Scientist: The target is a DUF3977 family protein: MKKIYAEIGFGNDTFLSTEIEEDDNEYRMAKFMIPKKIKGIYFRFWIFKRVVILSSEKGLVFQRKDRNKLKILFGIQGTNDINN

The starting binder is a nanobody: EVQLVESGGGLVKPGGSLRLSCAASGFTFSNYNMAWFRQAPGKEREFVSAIFTDGTTAYARSVKGRFTISRDNAKNSLYLQMNSLRAEDTAVYYCAAAGPTAQYVFRSDMKYWGQGTLVTVSS

In silico complex, binder last:
Amino acid sequence: MKKIYAEIGFGNDTFLSTEIEEDDNEYRMAKFMIPKKIKGIYFRFWIFKRVVILSSEKGLVFQRKDRNKLKILFGIQGTNDINN
Amino acid sequence: EVQLVESGGGLVKPGGSLRLSCAASGFTFSNYNMAWFRQAPGKEREFVSAIFTDGTTAYARSVKGRFTISRDNAKNSLYLQMNSLRAEDTAVYYCAAAGPTAQYVFRSDMKYWGQGTLVTVSS
Repeated sequence: MKKIYAEIGFGNDTFLSTEIEEDDNEYRMAKFMIPKKIKGIYFRFWIFKRVVILSSEKGLVFQRKDRNKLKILFGIQGTNDINN
Repeated sequence: EVQLVESGGGLVKPGGSLRLSCAASGFTFSNYNMAWFRQAPGKEREFVSAIFTDGTTAYARSVKGRFTISRDNAKNSLYLQMNSLRAEDTAVYYCAAAGPTAQYVFRSDMKYWGQGTLVTVSS
């Protein structure tokens, strides 16, 4: 089962990007790939060491990071592995 | 017979650069998504970078900004430019090809594999 995070915005080096995860492996591609099975949408703001996520699936989520970054993203999350 | 033959591995000091090449034969190269994987001793083979048939590139988080993948369809060749090398980049690097309909470039999506070329980054 592959987890898909298709993102638009600033902070991923490209305006359109998709992170794809399978088990403990991940990569990011400079392309917007909508998941086949959509689970939710989100806005993700990473300002300095703080991350705020507004998620349709999980509501408001706060995180702390050990790195300073600036990310301002809209994303669609889902999966692409129906019969595996 | 499909063959993927890697070259360009060697010993390099931290901060150095190295360029890997992969010569492909036995299939229509321009129809395949191509990838580099690496395997350090005692670890699983991990994704490094890929280039899709449409030119889209993908990178593992650990190499993004330091490594650049490219392909030359006229020469049936795949390349990996590795800059700012670190000790943790030490591994056997493998060229791999996913089939024409593959959407993904994880290890399980690869149809053909090369024998690998050793890259050692050591002070």

Where do they meet?

Colleague: Mostly along the target's strand from Asn25 to Met29 and the loop after it. The binder's CDR2 makes backbone hydrogen bonds there, while CDR3 reaches target Lys2, Ile20 and Met33. Numbering is sequential along each chain, with no antibody scheme. All structures and binding changes here are computed, and none is confirmed by measurement.

Scientist: The first candidate combines T57S, A58G and Y104F. Binder Thr57 pairs backbones with target Ala30, and Ala58 rests on target Tyr27 and Met29. Tyr104 touches target Lys2, Ile20 and Met33 and hydrogen-bonds to Asn80. Stronger binder, weaker binder, or no change?

Colleague: Stronger, by prediction, so this becomes the parent sequence on which further mutations are made. Ser57 keeps the backbone bond, Gly58 makes little contact, and Phe104 lies against target Ile4, Met33 and Asn80. Binder Phe47 gains target Met29, and Phe52 gains target Lys31 and Met33, though some contacts elsewhere go. Better hydrophobic packing may explain it, but no single mutation can take the credit.

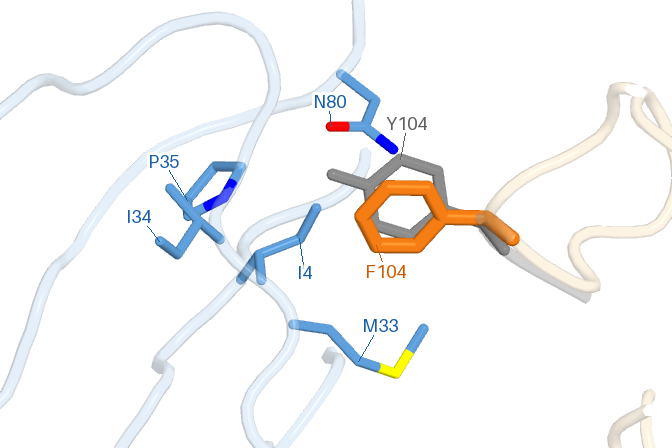
Y104F near target Ile4, Met33 and Asn80, with the old binder laid onto the new pose, the old side chain gray, the new one orange and target residues blue. Here and below, any dashes link polar atoms that lie close in one sampled model; only those that persist from model to model count as bonds in the text.

Scientist: Binder Phe104 now sits among target Ile4, Met33 and Asn80. If F104L were made, would binding suffer?

Colleague: Yes, predicted binding would suffer badly. No reliable bound arrangement emerges. Leucine is hydrophobic too, so this patch probably needs the broad, flat surface of a ring.

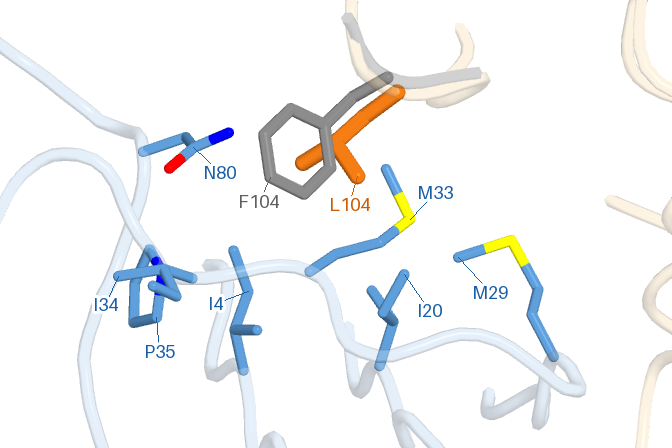
F104L among target Ile4, Ile20, Met33 and Asn80.

Scientist: In CDR2, Thr56 only grazes target Ala30 and Lys31. Tell me if T56V compromises binding.

Colleague: Yes, modelled binding is compromised, even though valine packs against both residues. It swaps threonine's hydroxyl for a methyl at nearly the same size, which suggests that the polar group is useful here, perhaps facing water.

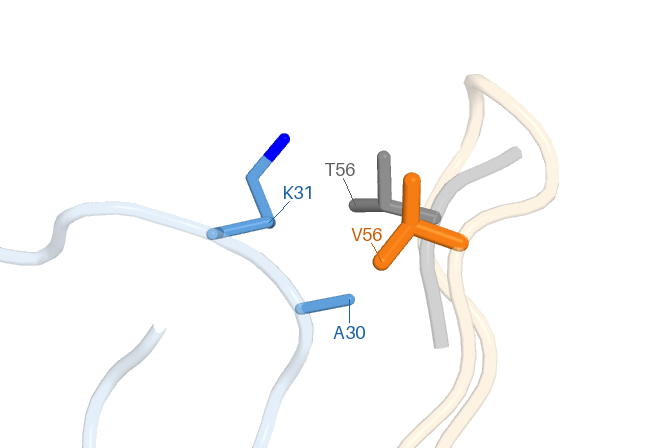
T56V beside target Ala30 and Lys31.

Scientist: F104G removes the ring that meets target Ile4, Met33 and Asn80. What is the expected affinity change?

Colleague: A large decrease, with no convincing model of the complex. Glycine presumably leaves the hydrophobic patch uncovered and may also loosen CDR3.

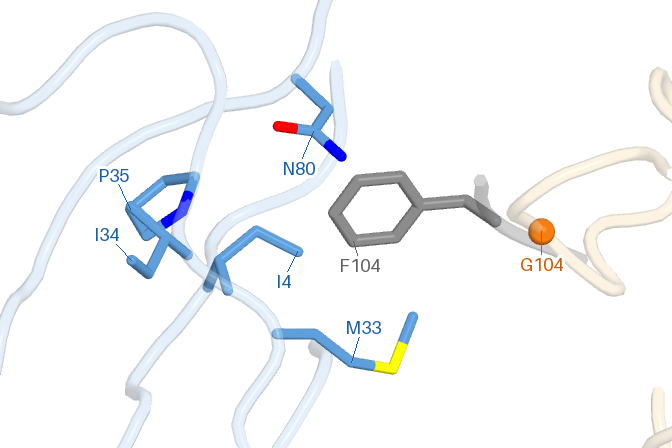
F104G facing target Ile4, Met33 and Asn80.

Scientist: T56W puts a big ring where threonine brushes target Ala30 and Lys31. Which bin does it fall in: stronger, weaker or unchanged?

Colleague: Much weaker in the prediction, and the binder cannot be placed with confidence. Tryptophan may be too bulky so close to where the two backbones pair.

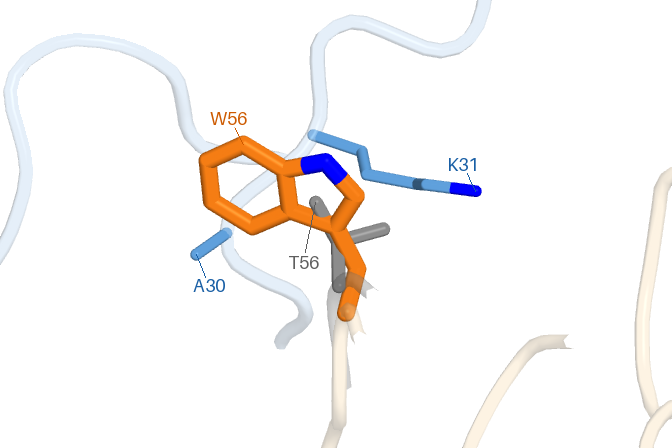
T56W next to target Ala30 and Lys31.

Scientist: T56I keeps threonine's branched shape at that light contact with target Ala30 and Lys31. Would binding suffer?

Colleague: Yes, it is predicted to. Like valine, isoleucine settles against both residues but lacks the hydroxyl. Extra nonpolar contact apparently does not make up for losing threonine.

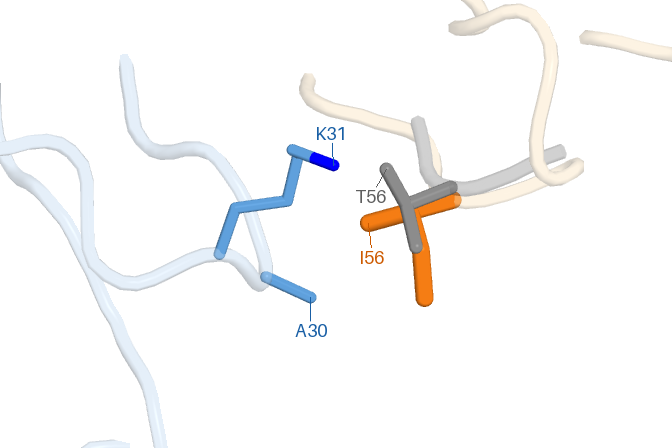
T56I alongside target Ala30 and Lys31.

Scientist: T56D brings a negative charge to where threonine skims target Ala30 and Lys31. Does it compromise binding?

Colleague: Yes, computed binding is severely compromised, and no trustworthy pose remains. Binder Asp54 already forms a salt bridge with target Lys31 in the starting design, so a second carboxylate might add repulsion without finding a partner. The position seems to prefer something small, polar and neutral.

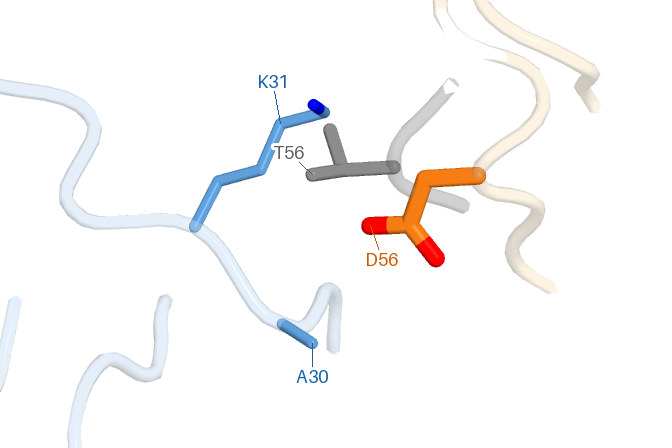
T56D near target Ala30 and Lys31.

Scientist: In CDR3, Val105 scarcely reaches target Met29. What affinity change is expected for V105I?

Colleague: A decrease. Ile105 does pack against that methionine, and binder Phe104 gains target Ile20, so the contacts don't explain the loss. Possibly the loop accommodates the larger side chain poorly.

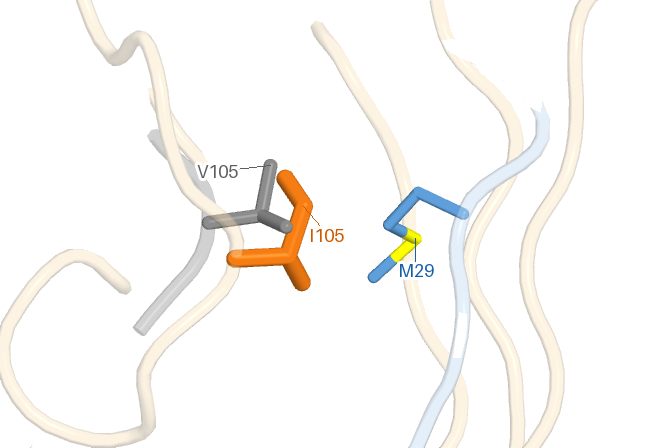
V105I beside target Met29.

Scientist: Binder Phe52 lies across target Met29, Lys31 and Met33. Sort F52E for me: stronger, weaker or no change?

Colleague: Far weaker, as modelled, with no dependable bound structure. Glutamate could in principle pair with the lysine, but replacing an aromatic face with a charge beside two methionines probably costs much more than that offers.

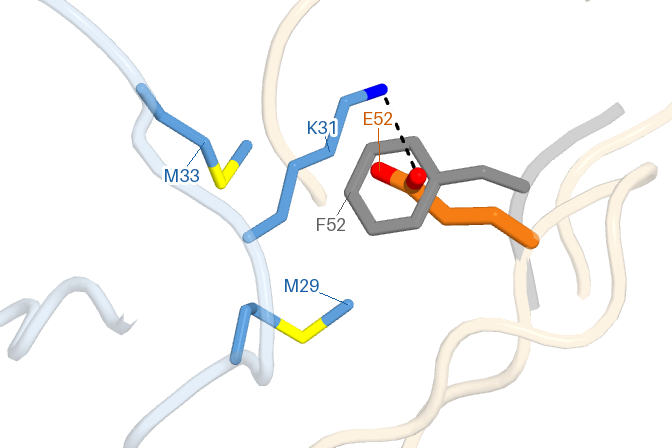
F52E facing target Met29, Lys31 and Met33.

Scientist: Binder Phe106 touches target Lys2, Ile20 and Asn80. If F106W were made, would binding suffer?

Colleague: Yes, predicted binding would drop. Tryptophan keeps target Lys2 and Ile20 but trades Asn80 for Ile4. The larger ring may have to shift into a less comfortable fit.

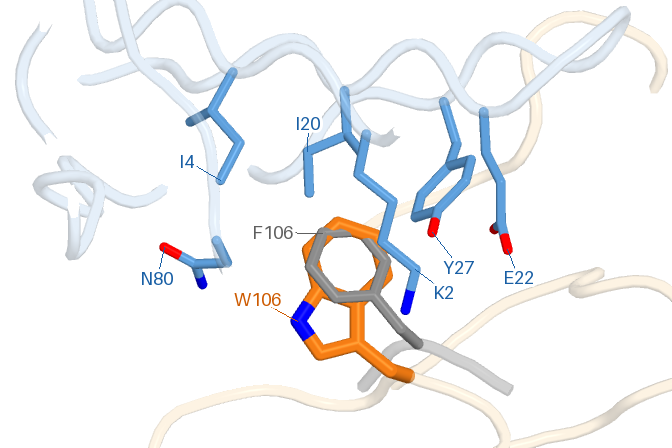
F106W among target Lys2, Ile4, Ile20 and Asn80.

Scientist: Binder Ser57 has that backbone hydrogen bond with target Ala30. Tell me if S57G compromises binding.

Colleague: No, modelled binding is intact and about the same, so the parent sequence keeps serine. Glycine makes the same bond, which uses only main-chain atoms. That is probably why the side chain can go.

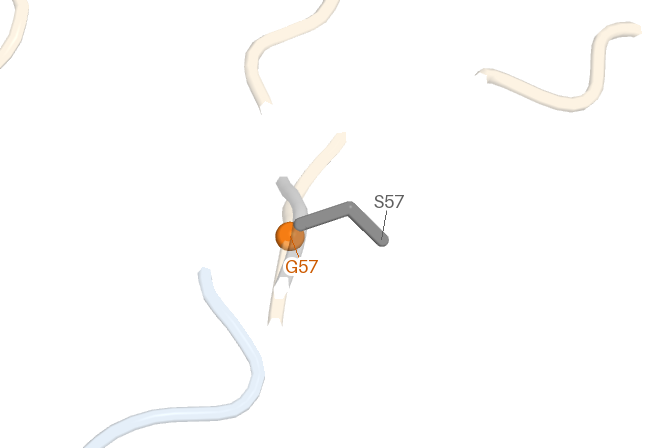
S57G, with no target residue close enough to be drawn.

Scientist: Ser108 in CDR3 makes only glancing contact with target Lys2. What is the expected affinity change for S108E?

Colleague: An increase, and the mutation joins the parent sequence. Glu108 forms a salt bridge with that lysine. Glutamate seems to supply both the charge and the reach that serine lacks.

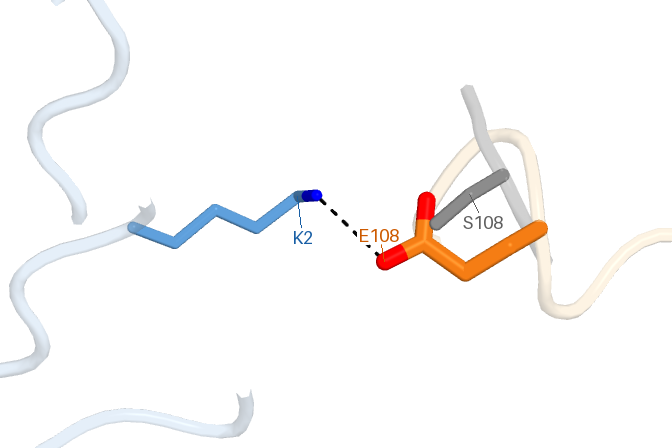
S108E beside target Lys2.

Scientist: In this parent sequence, Phe106 contacts target Lys2, Ile4, Ile20, Tyr27 and Asn80. Is the F106L candidate stronger, weaker or unchanged?

Colleague: Essentially unchanged in predicted binding, so Phe106 stays. Leucine holds on to target Lys2, Ile20 and Tyr27, while binder Phe104 picks up target Ile4 and Ile34. A moderately sized hydrophobic group appears sufficient at 106, with or without a ring.

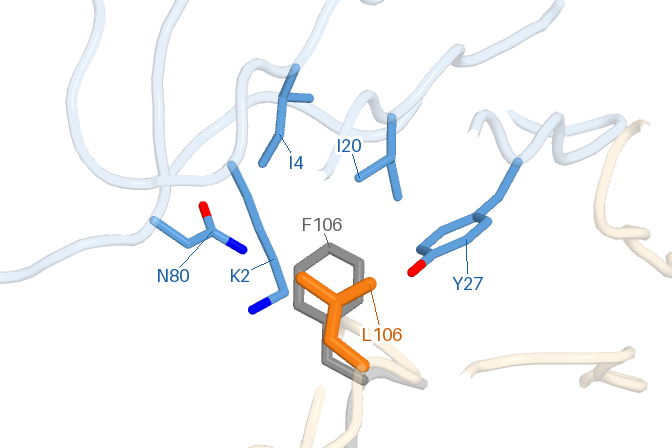
F106L among target Lys2, Ile20 and Tyr27.

Scientist: Binder Val105 now rests against target Met29. Would binding suffer with V105P?

Colleague: No, it is actually predicted to improve, and proline enters the parent sequence. It keeps the methionine contact, while neighbouring Phe104 gains packing against target Ile4 and Ile20. Proline restricts the backbone and may hold the loop in a useful shape without isoleucine's added bulk.

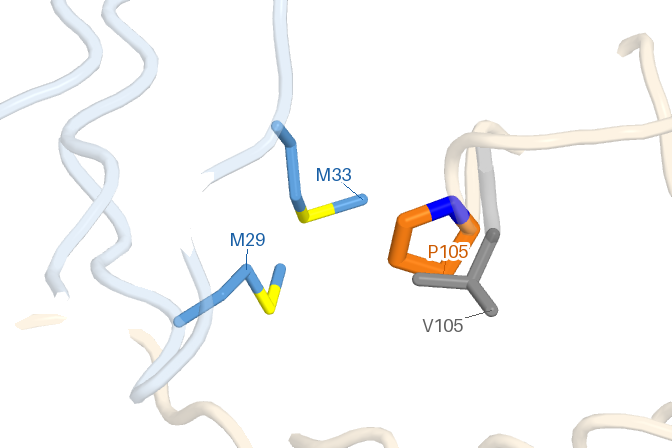
V105P near target Met29 and Met33.

Scientist: That leaves binder Phe104 against target Ile4, Ile20, Met33 and Asn80. Tell me whether F104I compromises binding.

Colleague: Yes, heavily, according to the prediction. Isoleucine retains target Ile4 and Met33 but loses Ile20 and Asn80, and a new contact between binder Ala60 and target Tyr27 does not compensate. As with leucine, a branched chain seems unable to span what the ring covers.

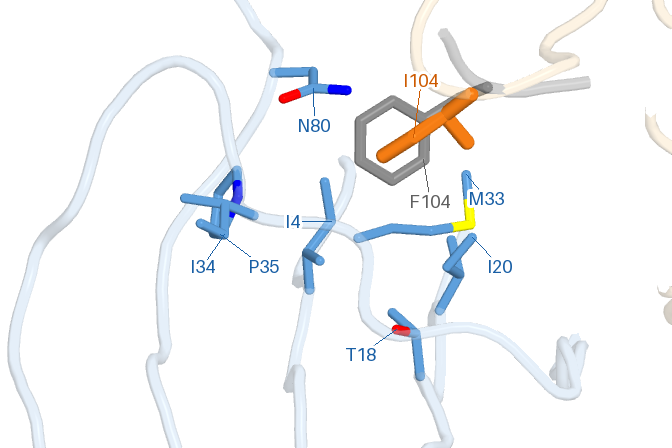
F104I among target Ile4, Ile20, Met33 and Asn80.

Scientist: Binder Glu108 pairs with target Lys2 but also sits near the like charge of target Glu22. What affinity change is expected from E108T?

Colleague: A decrease. Threonine makes no lasting contact with the target. The salt bridge appears to be worth more than any relief from repulsion.

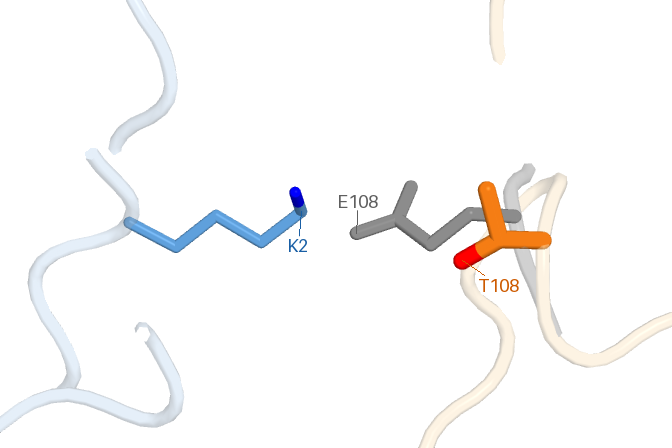
E108T next to target Lys2.

Scientist: Take Y59N, F104Y and E108D together. Binder Tyr59 pairs backbones with target Arg28, Phe104 covers target Ile4, Ile20, Met33 and Asn80, and Glu108 bridges to target Lys2. Stronger binder, weaker binder, or no change?

Colleague: A weaker binder, as computed. Asn59 preserves the backbone bond. Tyr104 adds hydrogen bonds to the backbone of target Met33 and Ile34 but loses Ile20, and Asp108 has no stable target contact. Aspartate may be too short to reach the lysine, though the loss cannot be assigned to any one of these mutations.

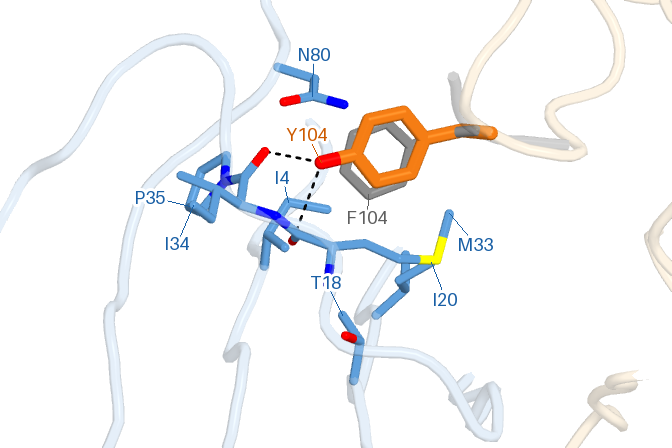
F104Y near target Ile4, Met33, Ile34 and Asn80.

Scientist: Which design comes out best overall?

Colleague: The one carrying T57S, A58G, Y104F, V105P and S108E: EVQLVESGGGLVKPGGSLRLSCAASGFTFSNYNMAWFRQAPGKEREFVSAIFTDGTSGYARSVKGRFTISRDNAKNSLYLQMNSLRAEDTAVYYCAAAGPTAQFPFREDMKYWGQGTLVTVSS

It is predicted to bind far better than the starting nanobody, and its interface is modelled with confidence.

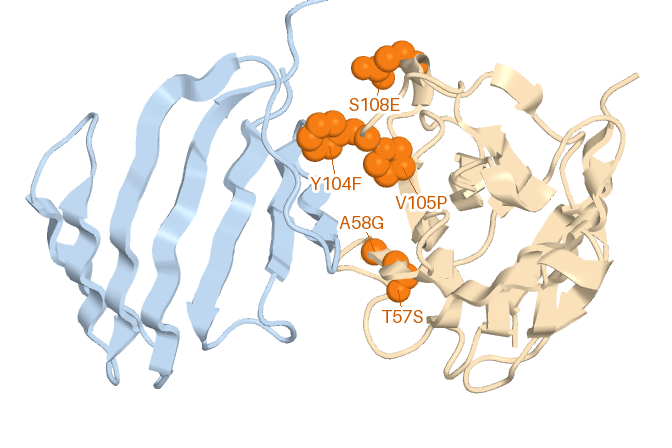
The whole final complex, with the target pale blue, the binder pale orange and the side chains that differ from the start as orange spheres.

Scientist: So what does this target want from a binder?

Colleague: The predictions favor aromatic cover for its hydrophobic surface. Binder Phe104 spans target Ile4, Ile20 and Met33, Phe52 lies over target Met29 and Met33, and framework Phe47 meets target Tyr27 and Met29. Proline suits position 105, probably by shaping CDR3, while 106 accepts phenylalanine or leucine.

Around that core, binder positions 57 and 59 pair backbones with target Ala30 and Arg28, and serine or glycine serves at 57. The predictions favor threonine at 56 and glutamate at 108, where it reaches target Lys2. Binder Asp54, Arg61 and Lys64 also form modelled salt bridges with target Lys31, Glu26 and Asp13 respectively, though no candidate tests them.

They argue against losing the ring at 104, putting an acid at 52 or 56, making 56 hydrophobic or bulky, and enlarging 105 or 106. Extra contact alone is a poor guide, since several candidates touch more of the target yet are predicted to bind less well.